# Fitting a minibinder to a clostridial fatty acid metabolism regulator

A protein surface that mixes hydrocarbon, charged groups and exposed backbone poses a problem of exchange. A binder gains by covering nonpolar atoms, but pays for each polar group it separates from water without supplying a new partner. The fatty acid metabolism regulator protein from Clostridia presents such a surface, here to a helical minibinder of 91 residues. All structures and binding effects below are predictions from modelled interfaces, and none has been measured.

Target sequence: MQYSILDSYKKDILENKTMTTKCKRILETSIDLFAKNGYSNTSTSEIAKIAGVAEGTIFKHFGTKENLLLSSIMPFIFEYIIPEMLLDIDVEEIKDIYPDFKSFIHDIIYKRFSFMSENYKVAHILLAEVLYREELRIQIVESLKSTVFDNFDIILNYFKSENMIKNISNELIIRTILTNICGYVMLKYIFNPNGNYDDDKELKYIEELIVNAFSL

Starting binder: MSPREELERVEELALEAARRGDSEALYRYLYELFHLGFRYGLEEYRKNVLEAQGFAMSHGPEAYAEVVEEVRRRGPFSLRSAVEVAERYAR

Structure prediction before any mutation:
């Protein structure tokens, strides 16, 4: 059985000790429908029908559809998604884990692609909501900066100190990695989902592009 | 303002919202506490906030206020203590 990180979150909702069964059913149903159809295309009437509750029950417990969205997806973003993106590597251990820049780029590309491809449905919803919710956008960017980007800087500065990569801004290197991975994910899952893709070949091309661009 | 002082300020705002039955304000303040827990690297605190949110969603703002006030009667307030009381209250 394949577990998605979303399935793990839904399991933890079911095991919550302070939530009623009815509230759990509403949250689980909302997560599924928001992930499938998006926020704007999901009604509280539809959620109520599938959850097996009266629509008034949803408003009694959550107040608004927006509160239901935030209650359903915010813990998922900040307790499940962002921690999986964490680069928590001791500076003194970098050389033992990543003997060269290519090994680091290979690991990052394959792990990030695997994570994004397994969680694409939620990433799709989050992208749409980030476009319209400034506060959410700010909070996500702030969280990624403090937990992912700062650690990226440490690793890249190590490779620079070892004369393994060019003395180019870390921000440019990080942006190049992110845009190439995200670009392929968006192509495969959003813009041309019916296309034929060889993920290993595509990821290898991205790896070679980045390594050739920045290696000394 | 220290991280502890900022958390305590927002915890008090959440309680005030709960006392007046203002679910929307309560959820907004609990969300703010969740984000502050993330900002300050307080993983256990964030999990306690999620449990507090679950309780508030299930039982309403007045029940949330009752739990918090019970904790304060017993001793120094902490969000962990409120979650422990809420778990017994919810059965």
């Amino acid at each position: 059985m394949q577990y998605s990180i979303l399935d793990s979150y839904k399991k933890d909702i079911l095991e919550n000790k302070t939530m009623t069964t009815k509230c759990k059913r509403i949250l689980e149903t909302s997560i599924d429908l928001f992930a499938k159809n998006g926020y704007s295309n999901t009604s509280t009437s539809e959620i109520a029908k599938i959850a097996g509750v009266a629509e008034g029950t949803i408003f009694k417990h959550f107040g608004t559809k927006e509160n239901l969205l935030l209650s359903s997806i915010m813990p998922f973003i900040f307790e499940y998604i962002i921690p999986e993106m964490l680069l928590d590597i001791d500076v003194e251990e970098i050389k033992d884990i990543y003997p060269d820049f290519k090994s680091f780029i290979h690991d990052i590309i394959y792990k990030r692609f695997s994570f994004m491809s397994e969680n694409y449905k939620v990433a799709h919803i989050l992208l749409a909501e980030v476009l319209y919710r400034e506060e959410l956008r700010i909070q996500i960017v702030e969280s990624l900066k403090s937990t992912v980007f700062d650690n990226f800087d440490i690793i890249l500065n190590y490779f620079k100190s070892e004369n393994m990569i060019k003395n180019i801004s870390n921000e440019l290197i990080i942006r190049t990695i992110l845009t190439n991975i995200c670009g392929y994910v968006m192509l495969k899952y959003i813009f041309n989902p019916n296309g034929n893709y060889d993920d290993d070949k595509e990821l290898k091309y991205i790896e070679e592009l980045i390594v050739n661009a920045f290696s000394l | 303002m220290s991280p502890r002082e900022e958390l305590e300020r927002v915890e008090e705002l959440a309680l005030e919202a709960a006392r007046r039955g203002d679910s929307e304000a309560l959820y907004r303040y609990l969300y703010e506490l969740f984000h502050l827990g993330f900002r300050y690297g307080l993983e256990e605190y964030r999990k306690n906030v999620l449990e507090a949110q679950g309780f508030a969603m299930s039982h309403g703002p007045e029940a949330y206020a009752e739990v918090v006030e019970e904790v304060r009667r017993r001793g120094p307030f902490s969000l962990r203590s409120a979650v422990e009381v809420a778990e017994r209250y919810a059965r």

The target's helices supply nonpolar residues such as F62, L70, M74, P75 and F78, alongside the acidic E66, E79 and E142. Its residues N16 to T20 form a loop. Each candidate is made from the best design so far, initially the starting binder, for which no reliable binding pose is predicted.

## Binder helix 3 and positions beyond it

Scoring of F55L+M57Q against the target predicts binding about level with the starting design. This candidate does settle into a defined pose. The backbone of binder L55 hydrogen bonds to target T18, while binder Q57 lies against target F62 and hydrogen bonds to S71 and, through its backbone, to H61. Plausible contacts need not add up to a gain, and neither mutation is kept.

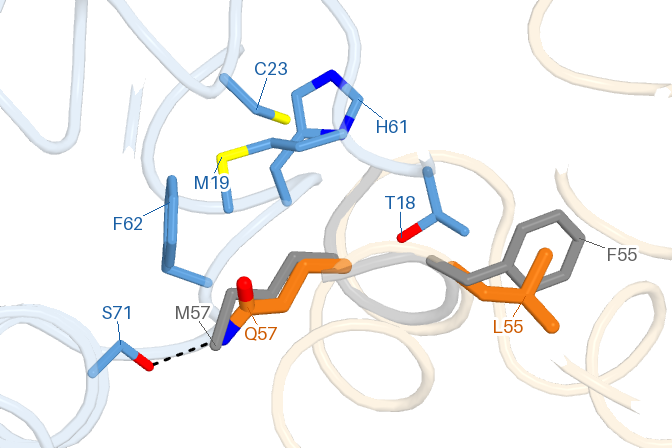
M57Q and F55L with target T18, H61, F62 and S71, showing old side chains in gray, new ones in orange and target residues in blue. Here and below, any dashes link polar atoms that lie close in one sampled model; the text counts only contacts that most of the models share.

Under F38S+S58H, predicted affinity moves downward. Binder helix 2 loses an aromatic ring, and a small side chain on helix 3 becomes a bulkier one. Either could be costly, but without a dependable pose no contact explains the decline.

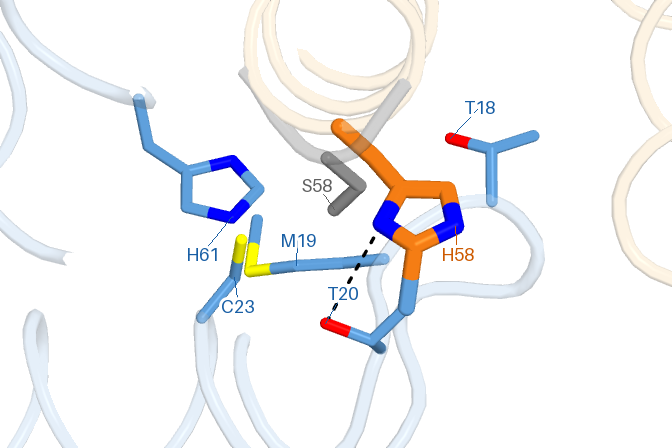
S58H with target T18, M19, T20, C23 and H61.

For the R39H+S58N variant, computed binding to the target deteriorates. Histidine lacks arginine's reach and dependable charge, and asparagine needs more room than serine. The binder's placement is again uncertain, so the cause stays open.

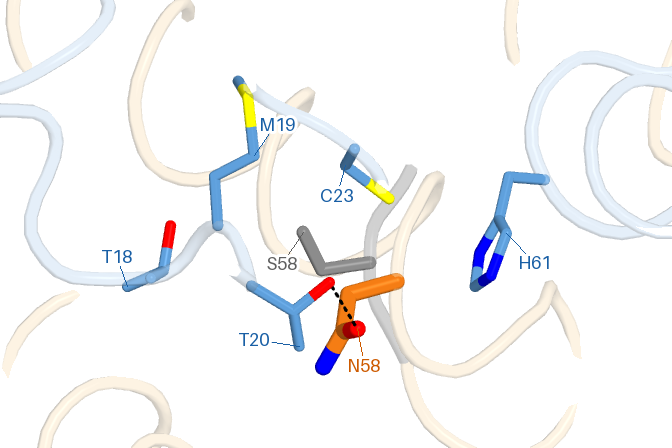
S58N with target T18, M19, T20, C23 and H61.

The G54T+E87L variant is expected to bind less avidly than the starting design. It adds a branched side chain to binder helix 3 and removes a charge from helix 5. There is no settled pose to show which matters.

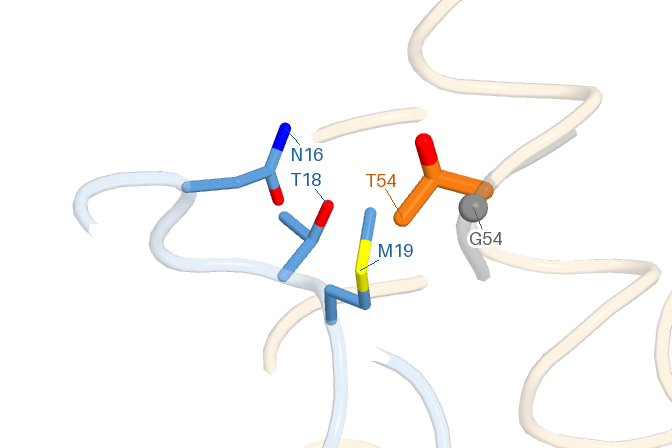
G54T with target N16, T18 and M19.

## The face of binder helix 2

Scoring places E24K+F38M roughly level with the starting design in predicted binding. One mutation reverses a charge, and the other trades a rigid nonpolar side chain for a flexible one. The pose remains unresolved, and the starting sequence stands.

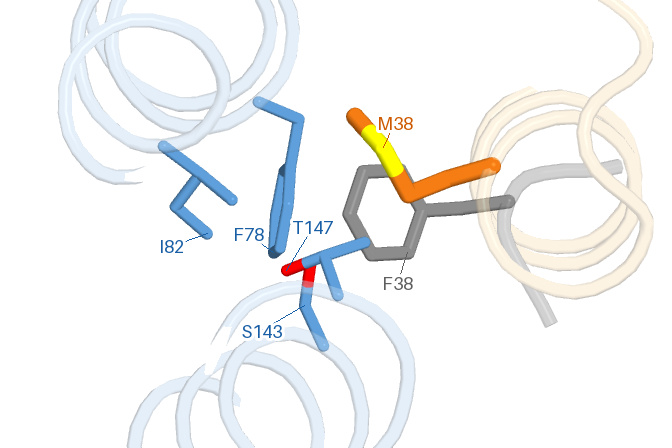
F38M with target F78, I82, S143 and T147.

Under Y27L+H35M, modelled affinity moves sharply upward. The binder now has a defined position, with its L27 against target F62 and N67 and its M35 against target F78 and Q139. Each mutation replaces a ring bearing polar atoms with a nonpolar chain beside a target phenylalanine, which probably makes burial cheaper. Their contributions cannot be separated here, and both are carried forward.

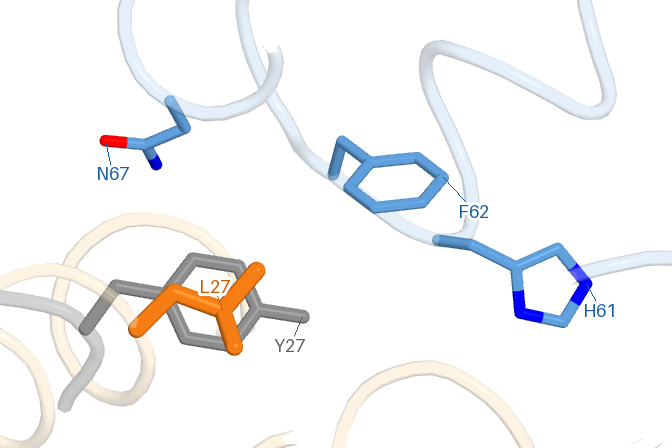
Y27L with target H61, F62 and N67.

For M35H+A86V, binding is predicted to weaken relative to this new best design. The restored binder H35 still meets target Q139 but loses F78. Binder V86 reaches target T18, which A86 does not steadily touch, while binder F55 loses that contact. Binder Y31 also gains packing and a hydrogen bond with target Q139. Uncovering F78 is a plausible cause of the decline, although the exchange at T18 may share in it.

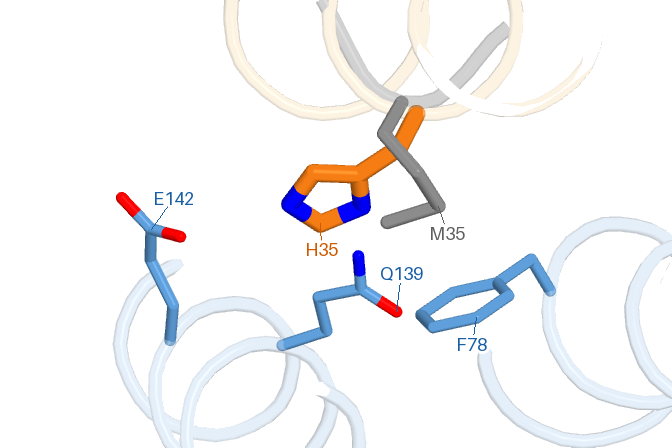
M35H with target F78, Q139 and E142.

## Nonpolar contacts of binder helices 2 and 3

The L50V+M57W variant is expected to bind far less avidly than the best design so far. Before mutation, binder L50 rests on target P75, and binder M57 lies against target L27 and F62 with a backbone hydrogen bond to H61. Afterward, no reliable pose remains. Tryptophan may be too broad for a space that methionine can bend into, while valine shortens the reach toward P75 and is less suited to a helix.

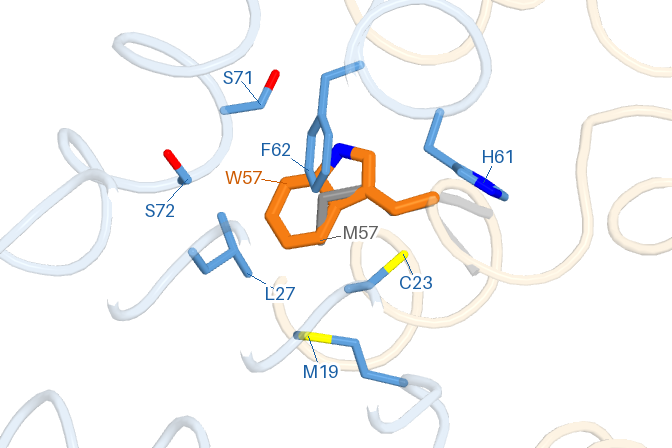
M57W with target M19, C23, L27, H61 and F62.

Scoring of F34K+M57T puts its predicted binding far below the best design so far. Binder F34 had covered target P75, F78 and E79, and the mutant cannot be placed with confidence. Lysine might in principle pair with E79, but it brings a charge to a largely nonpolar patch. Threonine at binder position 57, meanwhile, probably cannot reach as far as methionine. Either change could explain the loss.

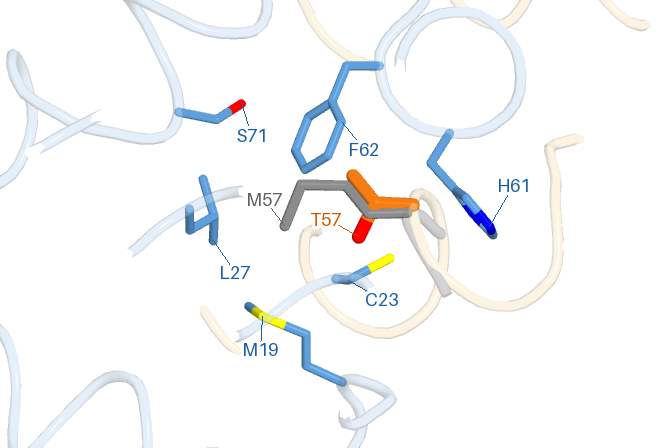
M57T with target M19, C23, L27, H61 and F62.

Under Y31I+M35Y, computed affinity falls. Binder I31 keeps the contacts with target L70 and M74, and binder Y35 keeps target F78 and Q139 while adding a hydrogen bond to E142. Elsewhere, binder F38 gains target I82, and binder E51 hydrogen bonds to the backbone of target T18. These contacts do not account for the result, which cautions against judging an interface by its apparent gains.

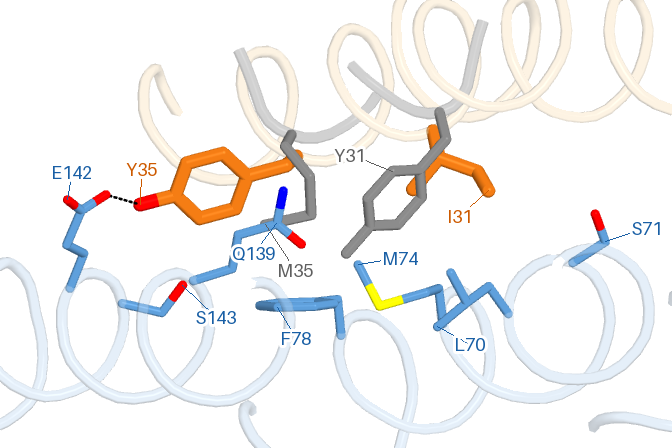
Y31I and M35Y with target L70, M74, F78, Q139 and E142.

For the M35W+S58F variant, predicted binding deteriorates severely. In the best design so far, binder S58 sits against target M19 and T20 and hydrogen bonds to the T20 backbone. Phenylalanine removes that hydroxyl and demands much more space, while tryptophan adds bulk beside target F78. The defined pose disappears, perhaps through crowding at one or both positions.

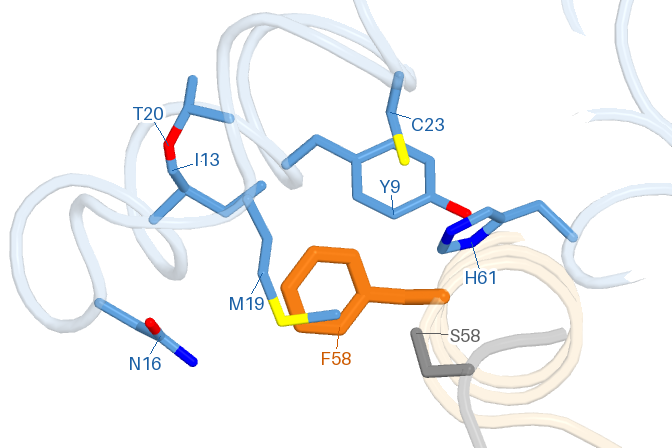
S58F with target N16, M19, T20, C23 and H61.

The S23I+Y31L variant is predicted to bind far more avidly than the best design so far. Binder position 23 stays peripheral: serine grazes target K60, and isoleucine only brushes K60, H61, G63 and N67. Binder L31 retains target L70 and M74 and adds S71. Farther along the helix, binder M35 gains target M74, and binder F38 gains target I82 and T147.

Leucine may let helix 2 seat more closely than tyrosine does. Isoleucine, which branches nearer the backbone, appeared at position 31 in a weaker candidate, but with a different partner mutation, so the comparison is only suggestive. Both S23I and Y31L are kept.

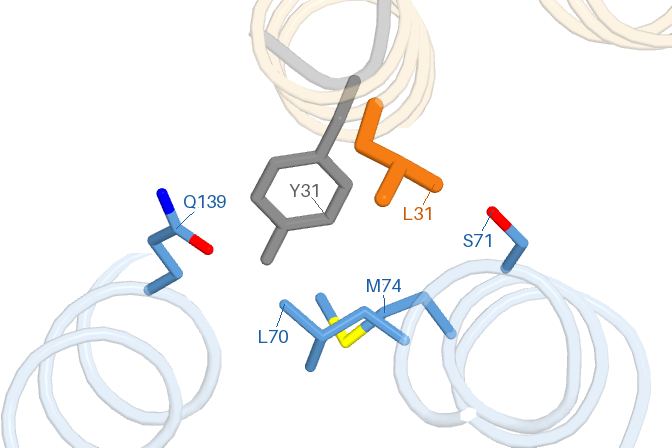
Y31L with target L70, S71, M74 and Q139.

## Around target N67, N16 and F62

Scoring of I23W+R28N predicts binding far below the best design so far. Binder W23 makes fuller contact than isoleucine, lying against target H61 and F62. However, binder R28 had formed salt bridges with target E66 and E135, hydrogen bonded to N67 and lain along N67 and L70. The short, neutral N28 merely skims N67. Helix 3 also loses hydrogen bonds to target N16 and T20 and its packing against K17. Losing the arginine network is a likely cause, though tryptophan could also shift the binder.

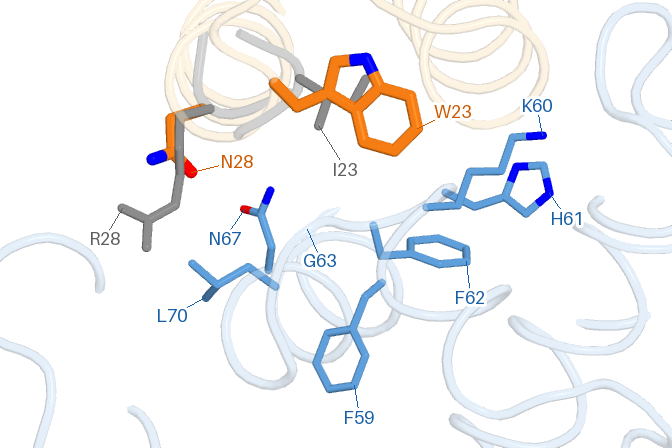
I23W and R28N with target H61, F62, N67 and L70.

Under M35S+L50W, predicted affinity moves upward. Binder S35 keeps target F78 but gives up M74 and Q139. Binder W50 preserves leucine's contact with target P75 and its backbone hydrogen bond to N16, and spreads across target Y9, D12, I13 and N16. Binder R39 also gains target E142. The broad indole ring plausibly covers enough new surface to outweigh the smaller residue at 35, although neither mutation is tested alone. Both are carried forward.

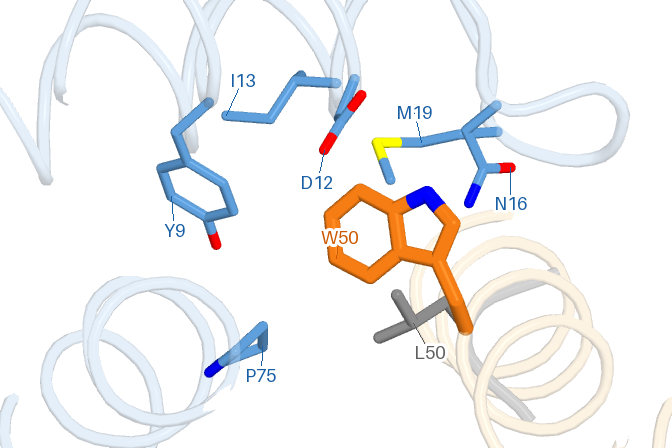
L50W with target Y9, D12, I13, N16 and P75.

For E24A+E87R, modelled binding persists essentially unchanged. Binder E24 lies against target N67 and hydrogen bonds to it through the backbone, whereas A24 only grazes target F62 and N67. Binder R87 puts a positive charge near target K17, where glutamate had made contact. Both changes look unfavorable, so the contacts do not explain the tie, though water may screen the repulsion. Neither is kept.

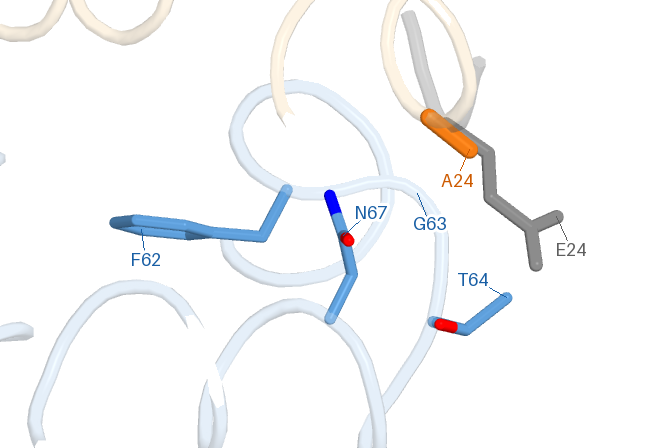
E24A with target F62, G63, T64 and N67.

The S35A+M57F variant is expected to bind about as well as the best design so far. Binder A35 touches target F78 and regains Q139. Binder F57 keeps target M19, C23 and F62 and the backbone hydrogen bond to H61, but loses target L27. Both side chains seem to be tolerated, unless their effects cancel, and the design stays as it is.

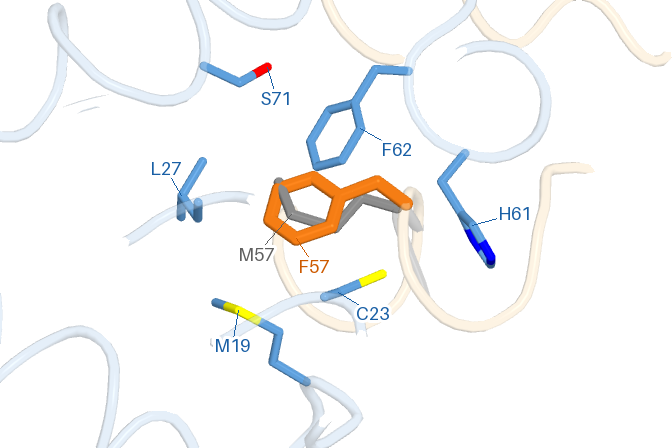
M57F with target M19, C23, L27, H61 and F62.

## The interface as a whole

The best design overall carries S23I+Y27L+Y31L+H35S+L50W relative to the start. It has a confidently modelled interface and is predicted to bind far better.

Final binder: MSPREELERVEELALEAARRGDIEALLRYLLELFSLGFRYGLEEYRKNVWEAQGFAMSHGPEAYAEVVEEVRRRGPFSLRSAVEVAERYAR

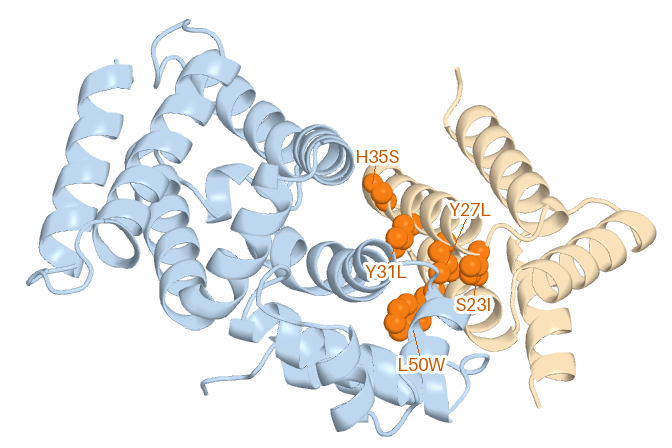
The final complex, with the target in pale blue, the binder in pale orange and the side chains that differ from the start as orange spheres.

The predictions favor a nonpolar stripe along binder helix 2: leucines at 27 and 31 against target F62, L70 and M74, then phenylalanines at 34 and 38 over target P75, F78 and I82. At binder position 35, methionine, serine and alanine all appear in favorable designs, whereas every candidate introducing a ring there fares worse. Long, positive side chains complement the target's acids, with binder R28 pairing with target E66 and binder R46, never varied here, with target E79.

On binder helix 3, the preferred size depends on position. The models favor a broad tryptophan at 50, methionine or perhaps phenylalanine at 57, and a small serine at 58, which joins binder E51 and the F55 backbone in hydrogen bonding to the target loop. They argue against shortening and neutralizing binder R28, putting a charge at 34, placing tryptophan or threonine at 57, or enlarging S58. Because the mutations come in pairs, each of these preferences is an inference, but together they suggest adding bulk where there is open surface to cover while preserving the polar contacts around it.